Designing a nanobody against a DUF3617 family protein

The surface our nanobody covers is made largely of strands, with neighbouring loops and a short stretch of helix. It is rich in methionine and other hydrophobic residues, with some charged side chains among them. It belongs to a DUF3617 family protein from Sedimenticola, and our sequence may be just one domain of that protein.

Target: MLYHLTLTTILLLLSVASHAEGIKLTPGKWQIEVTSSMSMMPQPIIKKLEECITADQLSPAELMKDTGSCKVSDINSSGNKLSWKMICKHHGGEMAGSGQFTSQGSQMNGQMEMAMDLSGQKLTILNKWSGKRMGPCN

Starting nanobody: QVQLVESGGGLVQAGGSLRLSCAASGSNFDTIDFGWYRQAPGKQRDFLAVIRSDGSAYYADSVKGRFTISRDNAKNTAYLQMNSLKVEDTAVYYCAAVFQKYFPMLYWGQGTQVTVSS

The two are predicted to dock like this:
């Protein structure tokens, strides 16, 4: 039955196309700096991370998989640019916002802005990150 | 998913001490910065202290010298030691965590009540 094989192949191709929703990065050892500015905190938080990135692209859903129940929408990707909107639920409330990344192959920059309402008190978070590829993973 | 559980709240007399705990649980932690906040009845939620994964800490001026934040990285737990408590310290105390992998975000616990009686 040739028609059953062709339908299966088409469905597999559709599944692969959905993986293209992300930012393209050169795999390797990356240094990443994250700066978080929060309206309820007087000083920004600066973190420096070192990661071995083995994938050649990252999606907003992949980047947020560890943050809990985040729903991503309005994804726009051109391979070197990515933007999205999101809503994240956790204990204490719901945060809504948007983010964007740009990549220059071995360099990347991005930001994300999120907000929630705590009984008339607006909480905002601005995350900025920049990354540089340092070489192959060891 | 990240979850925060506060404990150690309760009733204490003025001049007394109380130690709050905040245990973080979940998967795929890289680093966590912990913060403590409080909300008195009819007021906004106020920052008290933050402790970073490396142990460095920052305090609001209103609590310097009375409150001490600390952490146990092996347990993913932060503590708030509150000394010389006053009636005006009565509030719901909230733990917050900033998960530090790619998208740092602020997570809240459910809060623990602290009541200081005269």
């Amino acid at each position: 039955m040739l028609y059953h094989l062709t339908l299966t192949t088409i469905l597999l191709l559709l599944s692969v196309a959905s993986h293209a929703e992300g930012i393209k990065l050169t795999p390797g050892k990356w240094q990443i700096e994250v700066t978080s500015s929060m309206s309820m905190m007087p000083q920004p938080i600066i973190k420096k991370l070192e990661e071995c990135i083995t994938a050649d692209q990252l999606s907003p859903a992949e980047l947020m998989k560890d943050t809990g129940s985040c729903k991503v929408s309005d994804i726009n990707s051109s391979g070197n640019k990515l933007s999205w909107k999101m809503i994240c639920k956790h204990h204490g409330g719901e945060m809504a916002g948007s983010g964007q990344f740009t990549s220059q192959g071995s360099q990347m920059n991005g930001q994300m802005e999120m907000a929630m309402d705590l009984s008339g008190q607006k909480l905002t978070i601005l995350n900025k990150w920049s990354g540089k590829r340092m070489g192959p993973c060891n | 998913q990240v979850q925060l559980v506060e404990s150690g709240g309760g009733l204490v007399q003025a001049g007394g001490s109380l130690r709050l705990s905040c245990a973080a649980s979940g998967s795929n932690f890289d680093t966590i910065d912990f913060g403590w906040y409080r909300q008195a009845p009819g007021k906004q939620r106020d920052f008290l202290a933050v402790i970073r994964s490396d142990g460095s800490a920052y305090y609001a001026d209103s609590v310097k010298g009375r409150f001490t934040i600390s952490r146990d990285n092996a347990k993913n737990t932060a503590y708030l030691q509150m000394n010389s408590l006053k009636v005006e310290d009565t509030a719901v105390y909230y733990c917050a965590a900033v998960f530090q992998k790619y998208f740092p975000m602020l997570y809240w616990g459910q809060g623990t009540q602290v009541t200081v009686s005269s």

All structures here are computed, and every effect on binding is a prediction drawn from them, not a measurement. Numbering runs sequentially along each chain, not by an antibody scheme. Each trial alters the nanobody and is compared with the baseline, the best design so far.

1. Does changing arginine 52 to leucine, in CDR2, damage predicted binding? It doesn't; binding improves. Arg52 only grazes the target's Pro44, Ile45 and Lys47, whereas leucine packs against Ile45. A hydrophobic side chain probably suits that neighbour better, and it removes a positive charge near the lysine. Leu52 joins the baseline.

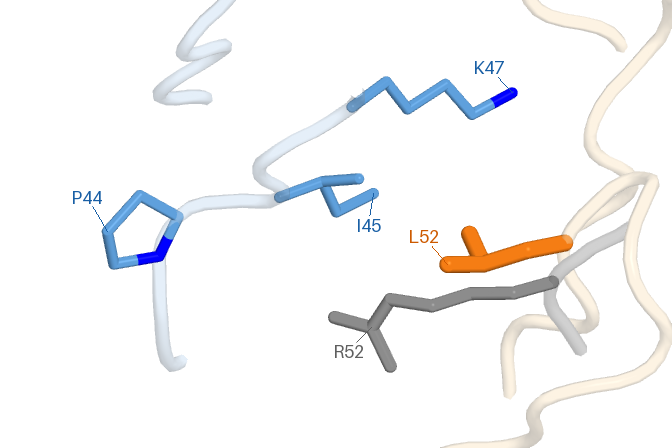
Arginine 52 to leucine beside the target's Pro44, Ile45 and Lys47, with the old side chain gray, the new one orange and target residues blue. Each close-up shows one of several predicted models, with close polar atoms joined by dashes; the text counts only contacts that most of the models share.

2. Is predicted binding gained or reduced with proline 104 to leucine, in CDR3? Reduced. Proline rests against the target's Met112 and Asn127, which leucine hardly reaches despite being larger. The proline ring restricts the backbone and may hold the loop in a shape that fits here. We keep it.

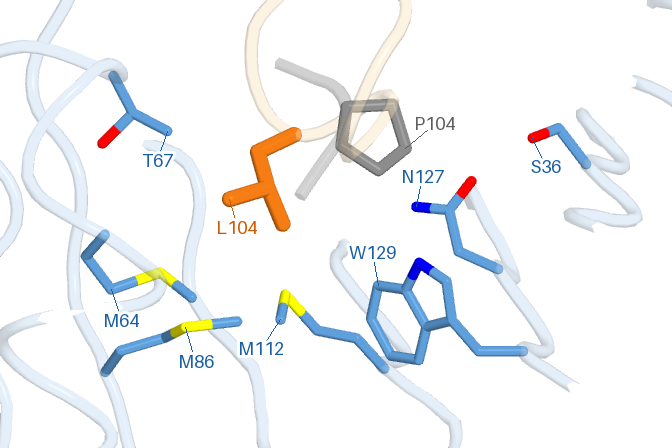
Proline 104 to leucine, shown with target residues including Met112 and Asn127.

3. How does tyrosine 102 to arginine, in CDR3, change predicted affinity? It lowers it sharply. Tyrosine packs against the target's Glu51 and makes a backbone hydrogen bond to Trp129. Arginine adds a salt bridge with Glu51, but that hydrogen bond disappears, and the nanobody's Phe103 leaves the target's Met112. The charge pair seems a poor exchange for the ring, so tyrosine stays.

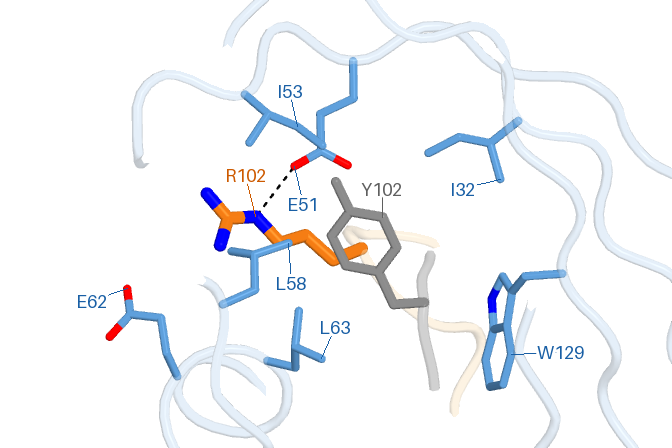
Tyrosine 102 to arginine, near the target's Ile32, Glu51, Leu63 and Trp129.

4. What, is the predicted effect on binding of alanine 57 to threonine and tyrosine 58 to arginine in CDR2, together with leucine 106 to valine in CDR3? Positive. Neither residue at 57 makes steady contact. Tyr58 merely brushes the target's Gln43, while arginine hydrogen-bonds to the backbone of Gln43 and Pro44. Valine keeps leucine's contact with the target's Ile125 and trades Met95 and Met116 for Met38, though a backbone bond to His90 is absent in this model. We cannot credit any one change, and all three enter the baseline.

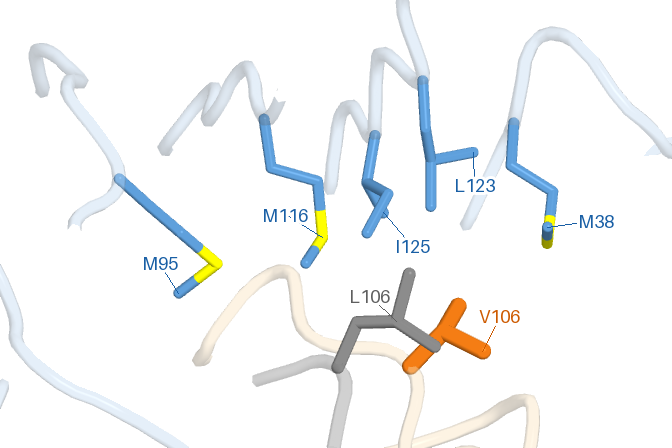
Leucine 106 to valine, among the target's Met38, Met95, Met116 and Ile125.

5. Does lysine 101 to arginine, in CDR3, favour binding or disfavour it? The prediction disfavours it. Both residues form a salt bridge with the target's Glu51 and a backbone bond to Asn127, but only lysine packs against Leu49. The nanobody's Phe99 also loses the target's Val34 and Ser36. Charge alone is apparently not enough, and the slimmer lysine, which we retain, may fit better.

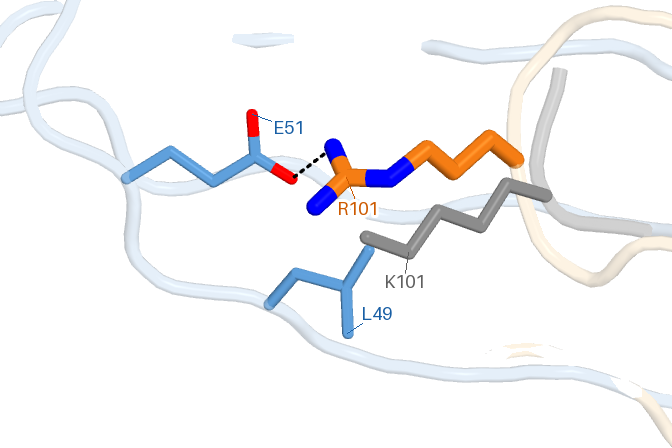
Lysine 101 to arginine, beside the target's Leu49 and Glu51.

6. Does phenylalanine 103 to valine, in CDR3, harm predicted binding? It doesn't; binding improves. Phenylalanine contacts the target's Thr67, Cys70, Cys88 and Met114. Valine keeps Thr67 and the backbone bond to Asn127 while settling against Met64 and Met112, and the nanobody's Met105 takes over the contact with Cys88. A smaller hydrophobic residue plausibly lets the loop seat more comfortably. Val103 goes forward.

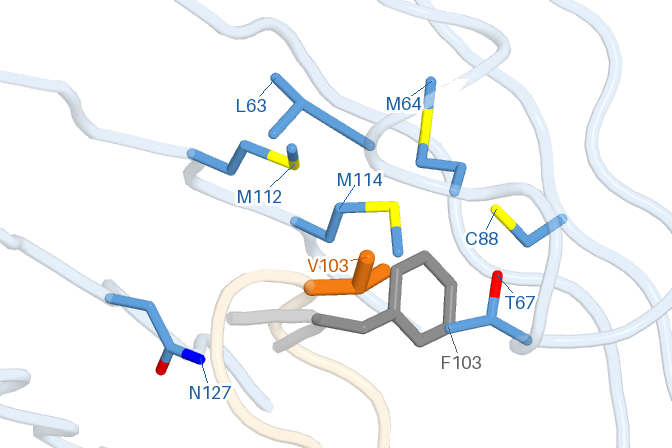
Phenylalanine 103 to valine, among the target's Met64, Thr67, Cys88, Met112 and Met114.

7. Do we expect binding to be gained or reduced with tyrosine 107 to serine, in CDR3? Reduced. Tyrosine lies against the target's His90, while serine finds no lasting partner, probably because it is too short. The neighbouring Val106 also loses the target's Met38. The baseline stands.

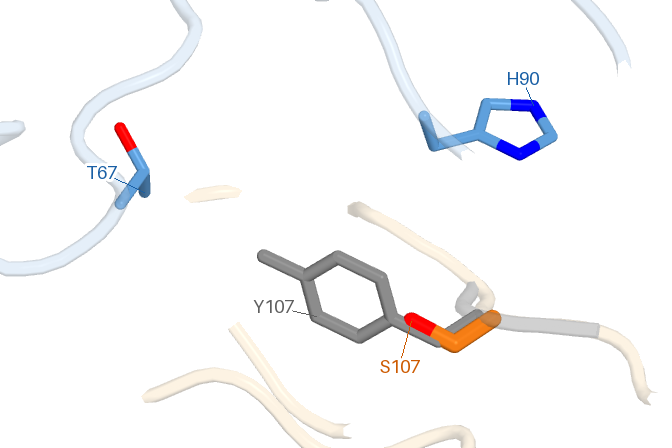
Tyrosine 107 to serine, near the target's Thr67 and His90.

8. How does valine 103 to tyrosine change affinity in the model? It lowers it greatly. Tyrosine keeps valine's packing partners and adds the target's Leu63, yet it loses the backbone bond to Asn127. A bulky ring with a polar tip may push the loop out of position, which would agree with valine's advantage over phenylalanine. Valine remains.

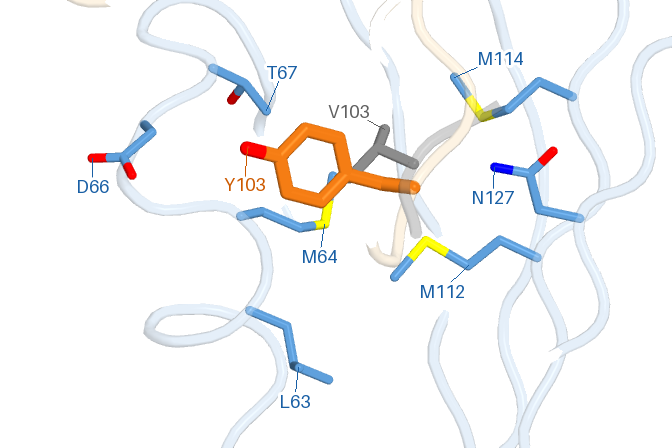
Valine 103 to tyrosine, with the target's Leu63, Met64, Thr67, Met112 and Asn127.

9. What is the predicted effect on binding of valine 50 to tryptophan in CDR2, with methionine 105 to tryptophan and valine 106 to tyrosine in CDR3? Strongly negative. Val50 scarcely meets the target's Met41, while tryptophan packs against it and Ile45. Trp105 adds the target's Thr67 and Met95 to methionine's partners, and Tyr106 keeps those of valine. However, the nanobody's Arg58 exchanges its bonds to the target backbone for one to the Gln43 side chain. The added bulk may crowd the interface, but we cannot single out a change, and none is kept.

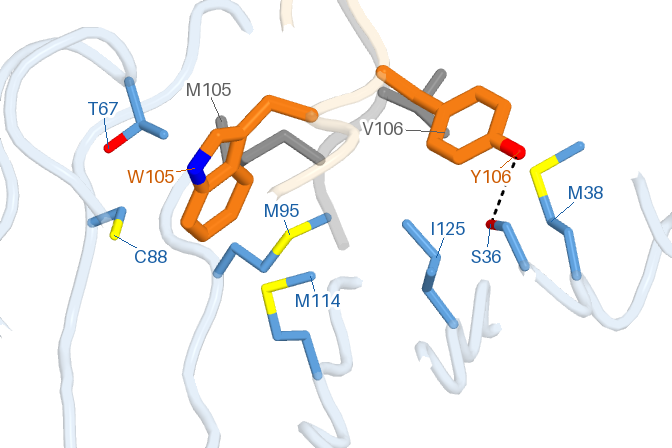
Methionine 105 to tryptophan and valine 106 to tyrosine, with the target's Met38, Thr67, Cys88, Met95, Met114 and Ile125.

10. Does valine 106 to tryptophan favour predicted binding or disfavour it? It disfavours it heavily. Tryptophan touches the target's Met41 and Ile45 as well as valine's partners, Met38 and Ile125, but gives up the backbone bond to His90. The nanobody's Tyr37 and Ser53 also lose hydrogen bonds. The ring is probably too large for this site, so we stay with valine.

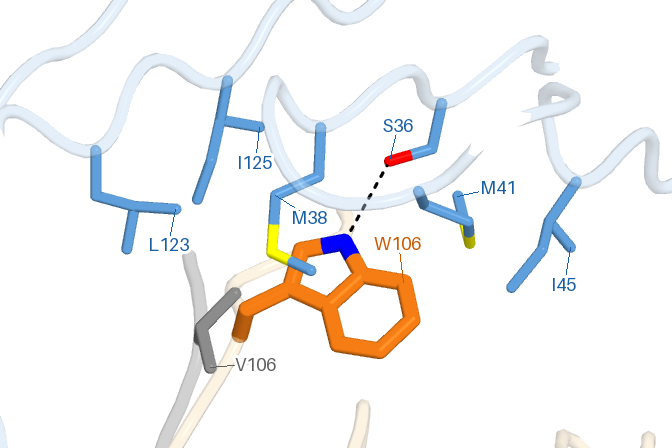
Valine 106 to tryptophan, among the target's Met38, Met41, Ile45 and Ile125.

11. Does tyrosine 107 to glutamine damage predicted binding? It does; binding suffers. Glutamine still packs against the target's His90, while contacts elsewhere are both gained and lost, so they offer no clear explanation. Taken with serine, this suggests that an aromatic ring suits the histidine better than simply reaching it does. Tyrosine is retained.

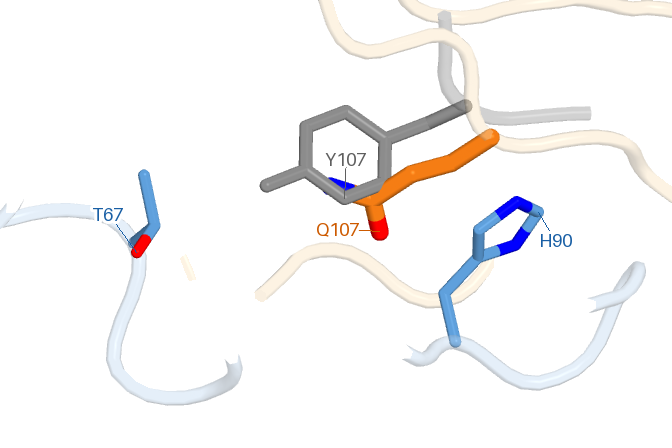
Tyrosine 107 to glutamine, beside the target's Thr67 and His90.

12. Is predicted binding gained or reduced with serine 53 to aspartate, in CDR2? Neither; it is about the same. A hydrogen bond to the target's Lys47 becomes a salt bridge, while the nanobody's Tyr107 slips off the target's His90. The nanobody's Asp33 already pairs with that lysine, so another negative charge may add little. The baseline keeps serine.

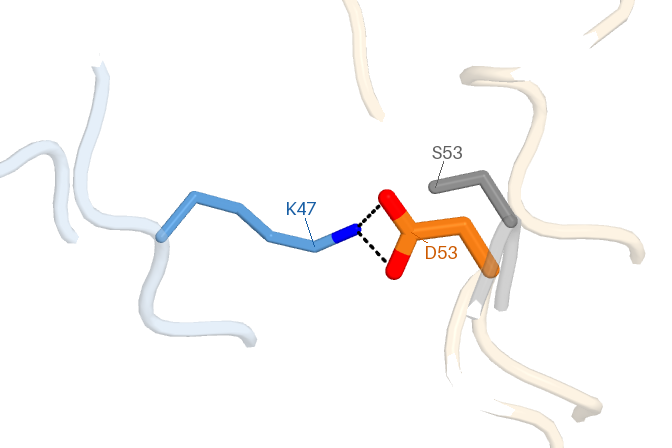
Serine 53 to aspartate, next to the target's Lys47.

13. How does tyrosine 102 to glutamate change expected affinity? It lowers it steeply. In the present baseline, tyrosine packs against the target's Ile32, Val34 and Trp129, hydrogen-bonds to Glu51 and makes a backbone bond to Asn127. Glutamate replaces all this with a contact to Leu63. A negative charge is probably unwelcome among hydrophobic residues and near another glutamate. We discard the change.

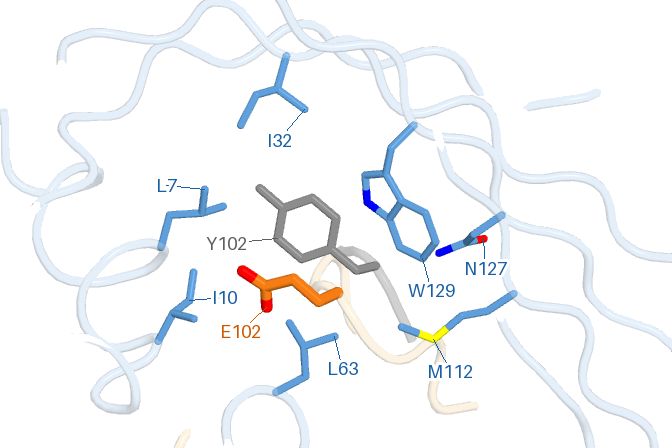
Tyrosine 102 to glutamate, with the target's Ile32, Leu63, Asn127 and Trp129.

14. What is the modelled effect on binding of valine 98 to asparagine, tyrosine 102 to arginine and proline 104 to alanine, all in CDR3? Negative. Asn98 gives up valine's packing against the target's Ile45. Arg102 pairs with the target's Glu51, but leaves Ile32 and Val34 and approaches the like-charged Lys65. Ala104 makes only a backbone bond to Asn127, where proline packs across the target's Met112, Glu113, Met114, Ile125 and Asn127. Each change sacrifices packing, so the blame cannot be apportioned, and none goes forward.

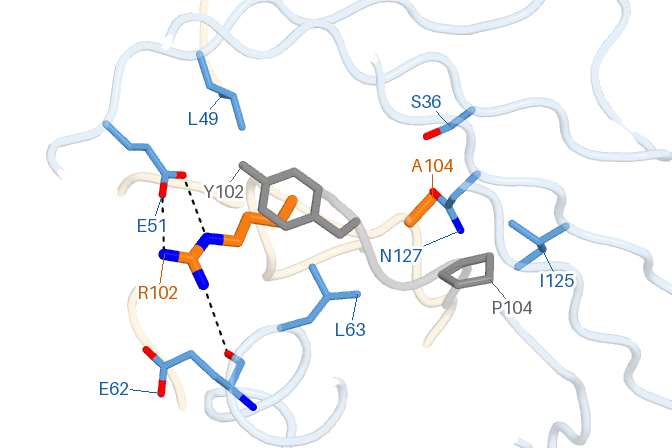
Tyrosine 102 to arginine and proline 104 to alanine, with the target's Glu51, Glu62, Leu63, Ile125 and Asn127.

15. Does tyrosine 102 to valine favour binding or disfavour it? The model disfavours it. Valine preserves the backbone bond to the target's Asn127 and the packing against Trp129, but loses Ile32, Val34 and the hydrogen bond to Glu51. It costs less than either charged residue did alone, which suggests that hydrophobic character helps, though the ring and hydroxyl together serve better. Tyrosine stays.

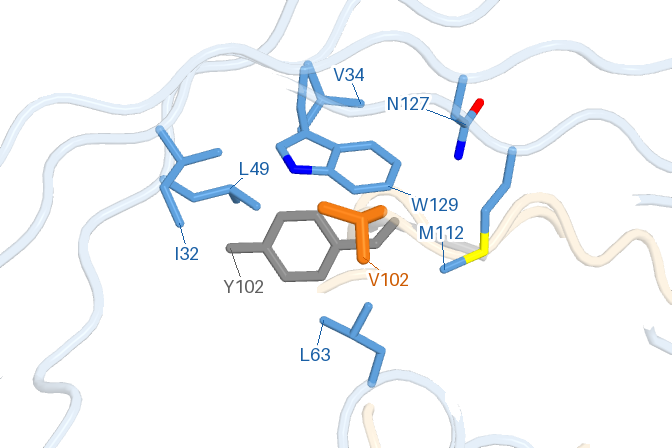
Tyrosine 102 to valine, among the target's Ile32, Val34, Asn127 and Trp129.

The best design is the baseline reached in trial 6, carrying Leu52, Thr57, Arg58, Val103 and Val106. It is predicted to bind far better than the starting nanobody, and its interface is modelled with confidence.

Final nanobody: QVQLVESGGGLVQAGGSLRLSCAASGSNFDTIDFGWYRQAPGKQRDFLAVILSDGSTRYADSVKGRFTISRDNAKNTAYLQMNSLKVEDTAVYYCAAVFQKYVPMVYWGQGTQVTVSS

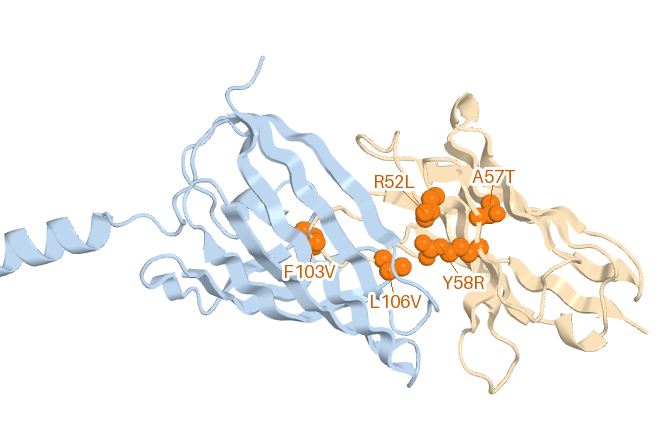
The whole final complex, with the target pale blue, the nanobody pale orange and the side chains that differ from the start as orange spheres.

So what does this target want? The predictions favour a closely fitted CDR3, with backbone bonds to the target's Asn127 and His90. On the nanobody, that means lysine at 101 and tyrosine at 102, both engaging the target's Glu51, then a compact hydrophobic residue at 103, proline at 104 and an aromatic ring at 107. In CDR2, they favour leucine at 52 against the target's Ile45 and accept serine or aspartate at 53. Arg58 and Val106 belong to the best design, though their benefit was never isolated. The nanobody's Phe99 and Met105, and its framework residues around the target's Met40 and Leu118, supply further packing, but none was varied alone.

The predictions argue against charge at 102, large rings at 103 or 106, and polar replacements for the ring at 107. On this surface, an added salt bridge or a larger side chain seems worth little if it disturbs the packing and backbone bonds already in place.